# Side-chain swaps in an antibody Fv against chorismate mutase

The surface that the Fv covers on chorismate mutase from Eubacteriaceae is largely helical. One stretch presents a mixture of acidic and basic side chains, while another, near the C-terminus, mixes polar and hydrophobic ones. All structures and binding outcomes described here come from computation, and none is measured.

Target sequence: MSELDLSEIREEIDRIDRQMIALFQKRLDCVCDVARYKHANGLPIFDETREKAVIAKRQAQVEPEIKAAVGQFMQAVMDTCKLVEADVIDQLEKFH

Starting Fv: VH: QVQLQQSGPELVKPGASVKMSCKASGYNLAVFKQGWVKQRTGQGLEWIGEIRAFTGNKYYNEKFKDKATLTADKSSNTAYMQLSSLTSEDSAVYFCARGGSTGGHGFDYWGQGTTVTVSS VL: DIELTQSPASLSASVGETVTITCRASGNIKGHLAWYQQKQGKSPQLLVYKASNLADGVPSRFSGSGSGTQYSLKINSLQPEDFGSYYCQHYDLFDPPTFGGGTKLEIK

The two are predicted to dock like this:
């Protein structure tokens, strides 16, 4: 019988989180480029059709038990990235 | 016009550090990737690393992660690279360059280069 | 990491000739490749991005092609200003940028 060790479990979560943050940093590099594109072409930040497609695609990768969690996770990621897009566009508009 | 103006040549002793600058004009440096490239005399190009000042994201070639430190000052539109613990192997021209997006866009604008000479 | 092998390492040619430089990748790079020209004592200049797109201001006598692991830069009707070194580069989000070893193009 193995006993759960909360400290060991948290160390594993820390390793996972470091990888997630590294990938999120790379996502933010793409987000900056998307923001530059939208600014140059006068496009809005929000694209409902695109966001629904992203969620559906990620949910298709997983079993039904966690589809709702994956949907919520991807929505939170995209919502955060839209704030970054807005900040990039603001910086582009303020540059002299 | 997009321009990258690098600081002047450096003559330094082994074991010292040097910090060079790359001032951008004609674009907001913070929202673009700024890369750094090494070229030894008569040799090819080596990518050192890059920085995106808006996010603070930095990426280094493993070969240079203990040698180079990348920073930027958004208010002066300037990127910096510091090289530490200099040896003769660090004698080279160092270029800064503006990175495009992913997918093979490459570096579309380059500075004129900063020559570092490490003399014994 | 992706390794790029350029061929030839050096090349002599006359004004007016057509030359081809190749770049072979150690794995599929999906057209994520750029070409640079570097004249003696100068900084590199972007010629081609995404394998086949000419950068702004690059003469139409330059063309890039290729897919997968094999890529080429072609220079039609070589001009005196085309002499110098040429580098390929792989640049992708998940792979560190890498350069080919270079090709020195000299006048015959």
């Amino acid at each position: 019988m193995s006993e759960l060790d909360l400290s060991e479990i948290r160390e594993e979560i820390d390793r996972i989180d470091r990888q997630m943050i590294a990938l999120f940093q790379k996502r933010l590099d793409c987000v900056c480029d998307v923001a530059r594109y939208k600014h140059a072409n006068g496009l809005p930040i929000f694209d409902e059709t695109r966001e629904k497609a992203v969620i559906a695609k990620r949910q298709a990768q997983v079993e039904p038990e966690i589809k709702a969690a994956v949907g919520q996770f991807m929505q939170a990621v995209m919502d955060t990235c839209k704030l970054v897009e807005a900040d990039v566009i603001d910086q582009l508009e303020k540059f002299h | 016009q997009v321009q990258l103006q690098q600081s002047g040549p450096e003559l330094v002793k082994p074991g010292a550090s040097v910090k060079m600058s790359c001032k951008a004009s004609g674009y907001n440096l913070a929202v673009f990737k700024q890369g750094w490239v090494k070229q030894r005399t008569g040799q090819g190009l080596e990518w050192i690393g890059e920085i995106r000042a808006f996010t603070g994201n930095k990426y280094y070639n493993e070969k240079f992660k203990d040698k180079a430190t990348l920073t930027a000052d958004k208010s002066s539109n300037t990127a910096y690279m510091q090289l530490s613990s200099l040896t003769s192997e660090d004698s080279a021209v160092y270029f800064c360059a503006r990175g495009g997006s992913t997918g093979g866009h490459g570096f579309d604008y380059w500075g004129q280069g900063t020559t570092v000479t490490v003399s014994s | 990491d992706i390794e790029l092998t350029q061929s030839p390492a050096s090349l002599s040619a006359s004004v007016g000739e057509t030359v081809t430089i190749t770049c072979r990748a150690s794995g599929n790079i999906k057209g994520h490749l750029a070409w640079y020209q570097q004249k003696q004592g100068k900084s590199p200049q972007l010629l081609v991005y995404k394998a086949s797109n000419l950068a702004d201001g690059v003469p139409s006598r330059f063309s890039g092609s290729g897919s997968g692991t094999q890529y080429s830069l072609k220079i039609n009707s070589l001009q005196p200003e085309d002499f110098g070194s040429y580098y390929c580069q792989h640049y992708d989000l998940f792979d560190p940028p890498t350069f080919g070893g270079g090709t020195k193009l000299e006048i015959k």

Numbering is sequential along each chain. Binder residues carry the label VH or VL, and unlabelled residues belong to the target. Each step alters the template, the best design so far, and its swaps are carried forward only if predicted binding improves.

## VH Y59L and VL L93E

VH Tyr59 packs against Asp29 and hydrogen-bonds to it. VL Leu93 touches Lys26 and Cys30, and its backbone hydrogen-bonds to Lys26. Next to the template, the variant with leucine and glutamate at these positions is predicted to bind worse.

Neither new residue keeps a steady contact. Leucine lacks the hydroxyl that Asp29 accepts a bond from, and glutamate forms no salt bridge with Lys26, so either swap could be responsible.

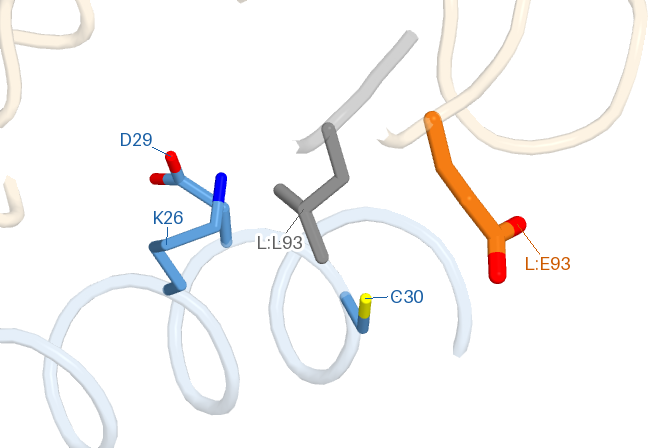
VL L93E is shown with Lys26, Asp29 and Cys30, the old side chain in gray, the new in orange and target residues in blue. Here and below, any dashes link polar atoms that lie close in one sampled model; the text counts only contacts that most of the models share.

## VH F32A, K33R and S101T

VH Phe32 lies against Arg36 and VH Ser101 against Asp33, while VH Lys33 has no steady partner. For this triple variant, the modelled interface binds worse.

VH Thr101 reaches both Asp33 and Arg36, but VH Ala32 and VH Arg33 only graze the target, and VH Arg52 loses its salt bridge to Asp29. Removing the ring beside Arg36 may contribute, since aromatic faces pack well against arginine.

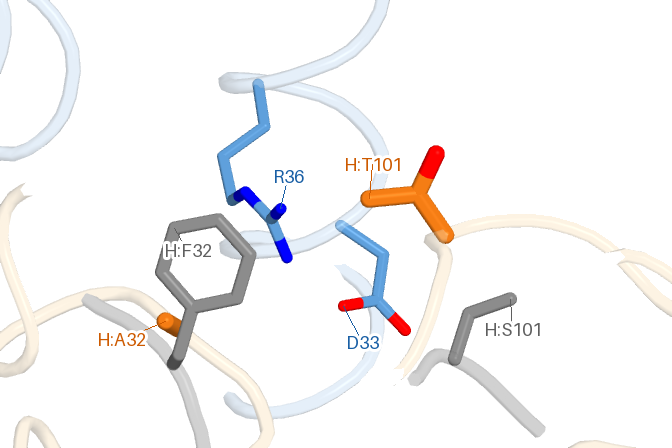
VH S101T and F32A are shown with Asp33 and Arg36.

## VH Y59D and T102N

VH Tyr59 is hydrogen-bonded to Asp29, and VH Thr102 just brushes Asp33. Once these swaps are made, the binder is expected to grip the target more loosely than the template does.

VH Asp59 gains a salt bridge to Lys26 but sits near the like-charged Asp29, and VL Leu93 loses its hold on Lys26. VH Asn102 remains peripheral. The repulsion plausibly offsets the new ion pair.

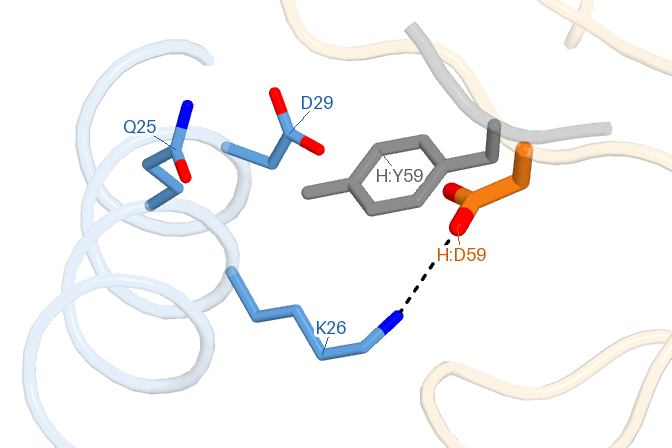
VH Y59D is shown with Gln25, Lys26 and Asp29.

## VH F32Y and VL L93V

VH Phe32 rests on Arg36, and VL Leu93 on Lys26 and Cys30. Against the target, these swaps make for a better binder in the prediction, and the variant becomes the template.

VH Tyr32 still packs on Arg36. VL Val93 gives up Cys30 but keeps its packing and backbone hydrogen bond with Lys26, while VL Phe94 now reaches Leu23. The shorter valine may help its neighbor settle, though the two swaps cannot be separated.

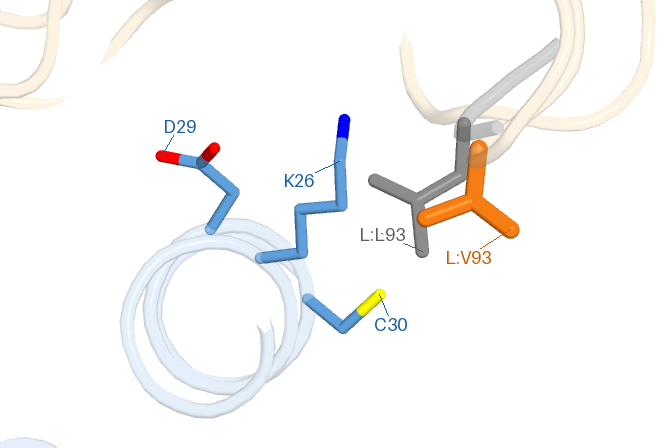
VL L93V is shown with Lys26, Asp29 and Cys30.

## VH V31R and VL F94Y

In the new template, VH Val31 touches Arg36, Val88 and Leu92, and VL Phe94 touches Leu23 and Lys26. Next to the template, this variant is predicted to bind far worse.

The complex cannot be modelled with confidence, so the new contacts are unknown. A long, positive side chain would seem ill suited to a mostly hydrophobic site bordered by Arg36, but the tyrosine may also be at fault.

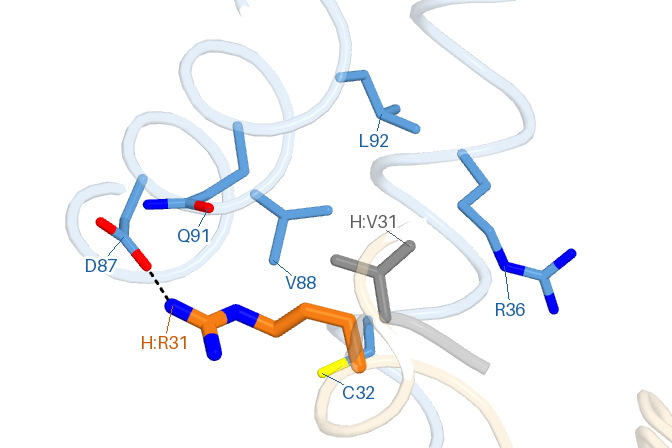
VH V31R is shown with Cys32, Arg36, Asp87, Val88, Gln91 and Leu92.

## VH Y59K and VL F94W

VH Tyr59, hydrogen-bonded to Asp29, now also leans on Lys26, which VL Phe94 contacts along with Leu23. For this variant, the computed interface binds far worse.

Again no reliable binding geometry emerges. A lysine near Lys26 could be repelled, and tryptophan could crowd the same area, but both explanations are conjecture.

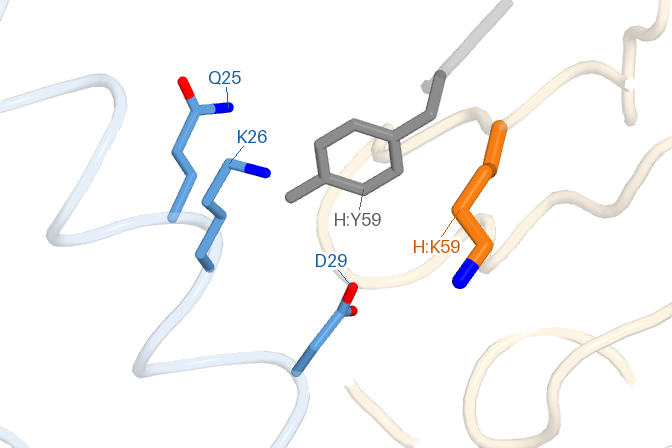
VH Y59K is shown with Gln25, Lys26 and Asp29.

## VH Y27R and VL F94I

VH Tyr27 only skims Phe95, whereas VL Phe94 sits against Leu23 and Lys26. With both replaced, the binder is expected to grip far more loosely than the template.

VH Arg27 packs on Phe95, but VL Ile94 scarcely reaches its partners. VH Val31 also loses Leu92, and VH Asn77 loses Phe95. Poorer packing at both ends of the site may be the cause, although the contacts do not fully explain so large a drop.

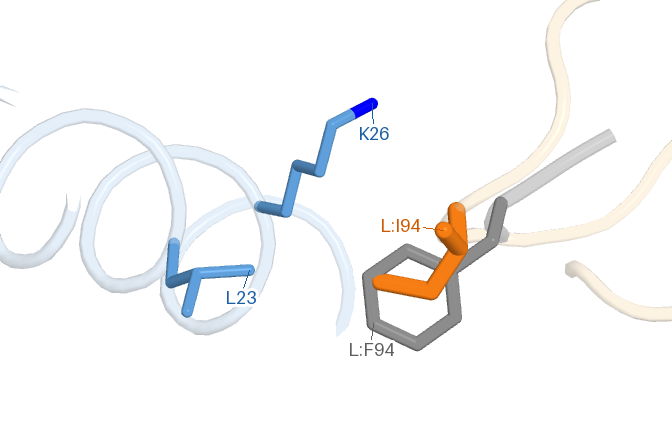
VL F94I is shown with Leu23 and Lys26.

## VH F54L, VH S101G and VL F94L

VH Phe54 covers Asp87, Val88 and Gln91, VH Ser101 meets Asp33, and VL Phe94 meets Leu23 and Lys26. Against the target, the swaps make for an essentially unchanged binder in the prediction, so the template stays.

VH Leu54 retains Val88 and Gln91, while VH Gly101 and VL Leu94 make only glancing contact. VH Asn57 loses its bond to Asp29, but VH Lys33 gains a salt bridge there, which may compensate. None of the three original side chains appears indispensable.

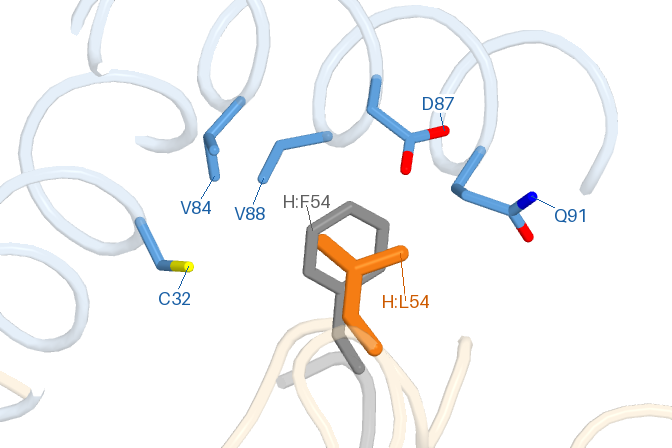
VH F54L is shown with Cys32, Val84, Asp87, Val88 and Gln91.

## VH F54H and VL V93Y

VH Phe54 spans Asp87, Val88 and Gln91, and VL Val93 holds Lys26 through packing and its backbone. Next to the template, the variant is predicted to bind worse.

VH His54 keeps the polar partners but loses Val88, which leucine retains, suggesting that hydrophobic cover matters there. VL Tyr93 leaves Lys26 to pack on Asp29 and Cys30 and hydrogen-bond to Asp33, so the loss at Lys26 is another candidate.

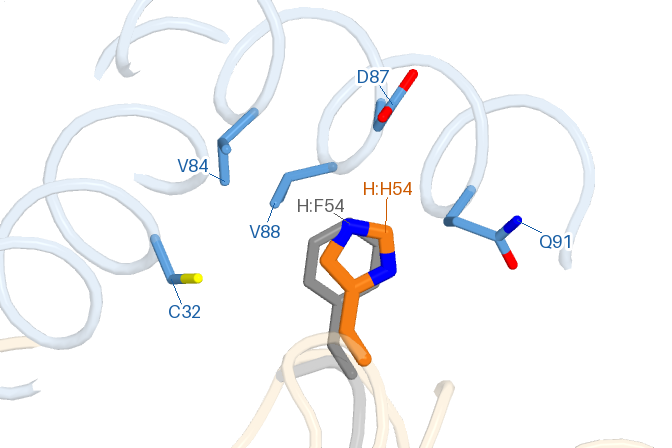
VH F54H is shown with Cys32, Val84, Asp87, Val88 and Gln91.

## VH N57W and Y59R

VH Asn57 hydrogen-bonds to Asp29 and to both the side chain and backbone of Gln25. VH Tyr59 bridges Lys26 and Asp29. For this variant, the modelled interface binds worse.

VH Trp57 spreads over Gln25, Lys26 and Asp29 without those hydrogen bonds, and VH Arg59 brings positive charge close to Lys26. Bulk seems a poor substitute for matched polar groups here.

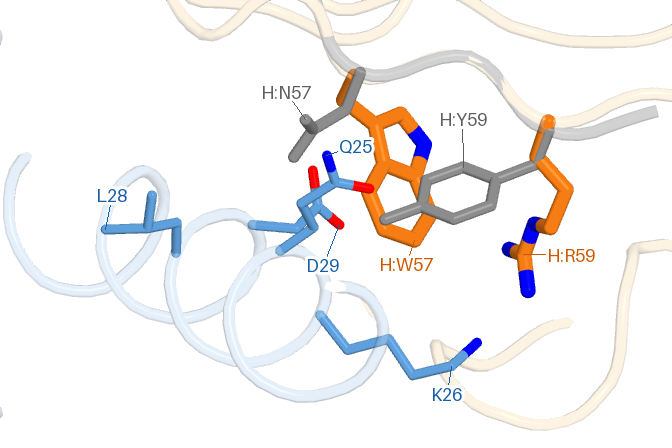
VH N57W and Y59R are shown with Gln25, Lys26, Leu28 and Asp29.

## VH Y32F, VH F54Y and VL P97S

VH Tyr32 packs on Arg36 and VH Phe54 on Asp87, Val88 and Gln91, while VL Pro97 has no steady contact. Once the swaps are made, the expected grip is looser than the template's.

VH Phe32 still meets Arg36, and VH Tyr54 adds Cys32, Val84 and a hydrogen bond to Asp87, though VH Ser101 loses Asp33. These mostly richer contacts do not explain the result. The missing hydroxyl at VH 32, or a VL loop loosened without its proline, might.

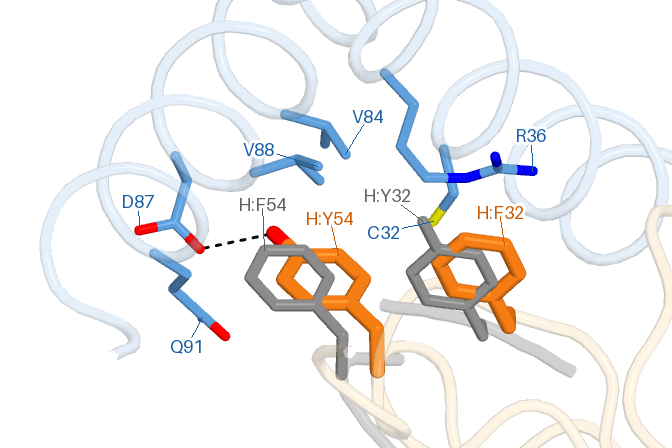
VH F54Y and Y32F are shown with Cys32, Arg36, Val84, Asp87, Val88 and Gln91.

## VH A30H and Y59N

VH Ala30 lightly brushes Gln91, and VH Tyr59 engages Lys26 and Asp29. Against the target, this pair makes for a worse binder in the prediction.

VH His30 is as marginal as the alanine, VH Asn59 has no steady partner, and VH Val31 slips off Arg36. Asparagine can donate hydrogen bonds but is probably too short to stand in for tyrosine.

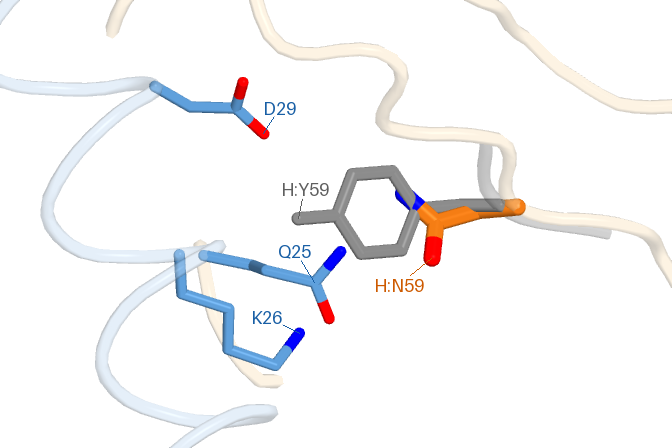
VH Y59N is shown with Gln25, Lys26 and Asp29.

## VH N28V and V31D

VH Asn28 touches Phe95, and VH Val31 nestles among Arg36, Val88 and Leu92. Next to the template, this variant is predicted to bind far worse.

VH Val28 reaches Gln91, Leu92 and Phe95, but VH Asp31 hardly touches its surroundings and forms no salt bridge with Arg36. The aspartate is the likelier culprit, because shielding a charge from water beside hydrophobic residues is costly.

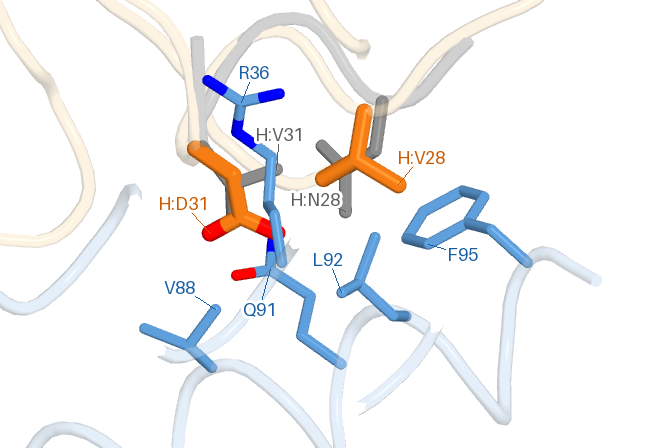
VH V31D and N28V are shown with Arg36, Val88, Gln91, Leu92 and Phe95.

## VH Y32H and Y59Q

VH Tyr32 lies on Arg36, and VH Tyr59 on Lys26 with its hydrogen bond to Asp29. For this variant, the computed interface binds worse.

VH His32 keeps the packing and adds a hydrogen bond to Arg36, whereas VH Gln59 only grazes Lys26. As with the other replacements at VH 59, the bond to Asp29 disappears, which probably outweighs any gain.

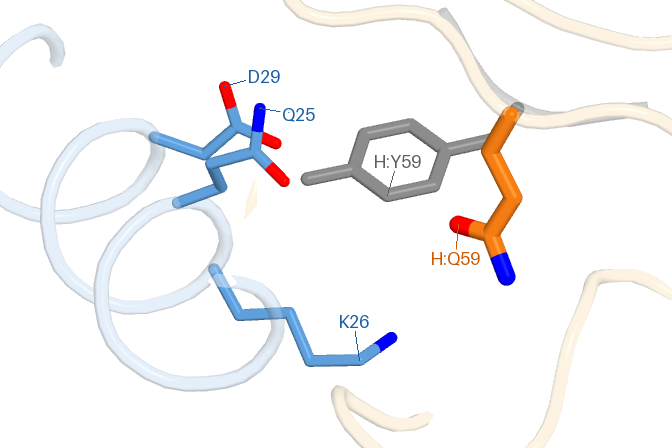
VH Y59Q is shown with Gln25, Lys26 and Asp29.

## VH T55V and VL Y91Q

VH Thr55 hovers at the edge of Leu28, Asp29 and Cys32, and VL Tyr91 has no steady contact. Once both are replaced, the binder is expected to grip more tightly, and the variant becomes the template.

VH Val55 packs on Cys32. Exchanging a hydroxyl for a methyl group preserves the shape and likely suits this nonpolar spot. VL Gln91 stays away from the target, though it could act indirectly.

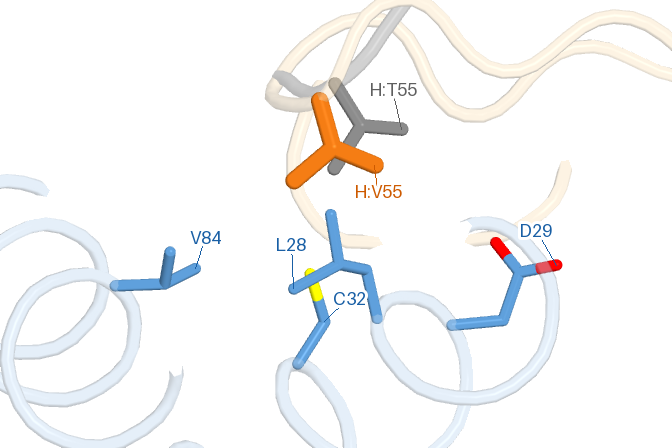
VH T55V is shown with Leu28, Asp29, Cys32 and Val84.

## VH N28P, VH G99A and VL H32K

VH Asn28 contacts Phe95, while VH Gly99 and VL His32 have no steady partners. Against the target, these swaps make for a better binder in the prediction, and all three enter the template.

VH Pro28 packs on both Leu92 and Phe95, and VH Val55 extends to Leu28, although VH Asn77 leaves Phe95. The nonpolar proline ring plausibly suits this patch. VH Ala99 and VL Lys32 make no steady contact, but may influence loop shape.

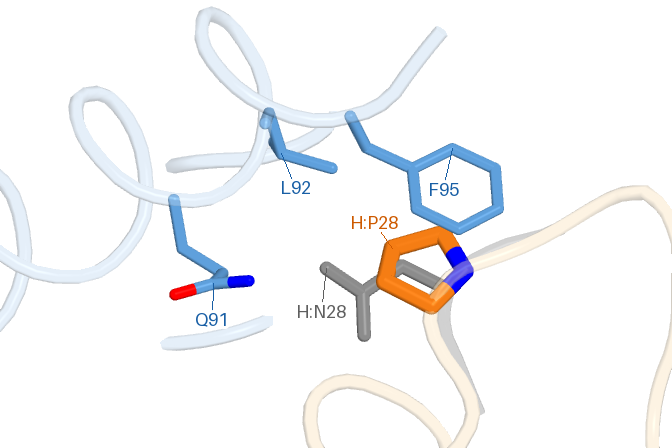
VH N28P is shown with Gln91, Leu92 and Phe95.

## VH R52L and VL F94L

VH Arg52 forms salt bridges with Asp29 and Asp33, bonds to the Asp29 backbone and packs on Cys32, despite lying near Arg36. VL Phe94 touches Leu23 and Lys26. Next to the template, the variant is predicted to bind worse and is set aside.

VH Leu52 packs on Asp29 and Cys32 without the polar bonds, VH Val55 loses its packing, and VL Leu94 barely reaches the target. Since VL F94L is tolerated in an earlier combination, the lost arginine is the more probable cause.

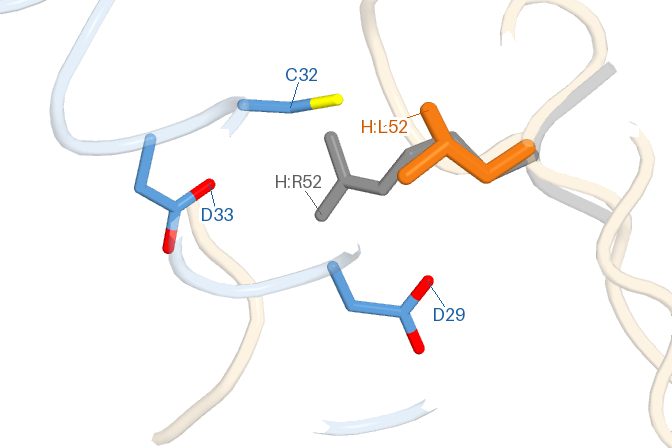
VH R52L is shown with Asp29, Cys32 and Asp33.

## The resulting design

The best design carries VH N28P, F32Y, T55V and G99A with VL H32K, Y91Q and L93V. It is predicted to bind far better than the starting Fv, through a confidently modelled interface.

Final Fv: VH: QVQLQQSGPELVKPGASVKMSCKASGYPLAVYKQGWVKQRTGQGLEWIGEIRAFVGNKYYNEKFKDKATLTADKSSNTAYMQLSSLTSEDSAVYFCARAGSTGGHGFDYWGQGTTVTVSS VL: DIELTQSPASLSASVGETVTITCRASGNIKGKLAWYQQKQGKSPQLLVYKASNLADGVPSRFSGSGSGTQYSLKINSLQPEDFGSYYCQHQDVFDPPTFGGGTKLEIK

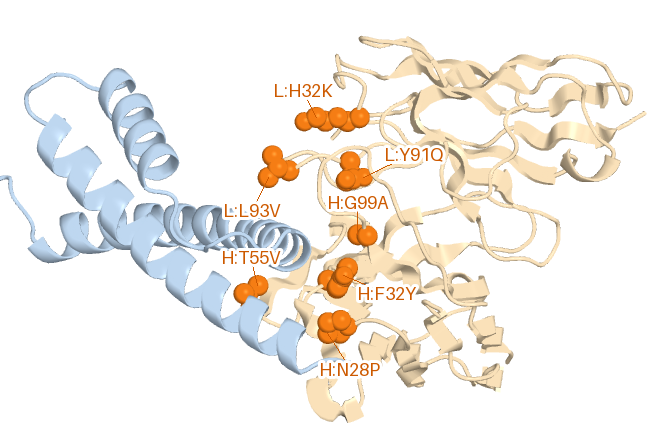
The final complex is shown with the target in pale blue, the binder in pale orange and side chains that differ from the start as orange spheres.

## What the predictions favor

Because the swaps come in groups, preferences at single positions remain inferences. Around Asp29, the predictions favor precise polar partners: VH Arg52 pairing with Asp29 and Asp33, VH Asn57 bonding to Gln25 and Asp29, and VH Tyr59 reaching Asp29 while packing on Lys26.

Elsewhere they favor compact nonpolar side chains, with VH Pro28 on Leu92 and Phe95, VH Val31 on Val88, VH Val55 on Leu28 and Cys32, and VL Val93 on Lys26. An aromatic ring at VH 32, tyrosine in the best design, suits Arg36. Phenylalanine serves at VH 54 over Val88 and at VL 94 beside Leu23, with leucine tolerated at both in one combination.

The predictions argue against charge at VH 31, replacing VH Tyr59, and trading the polar bonds of VH Arg52 or VH Asn57 for hydrophobic packing. On this surface, an added hydrogen bond or salt bridge does not by itself ensure better predicted binding.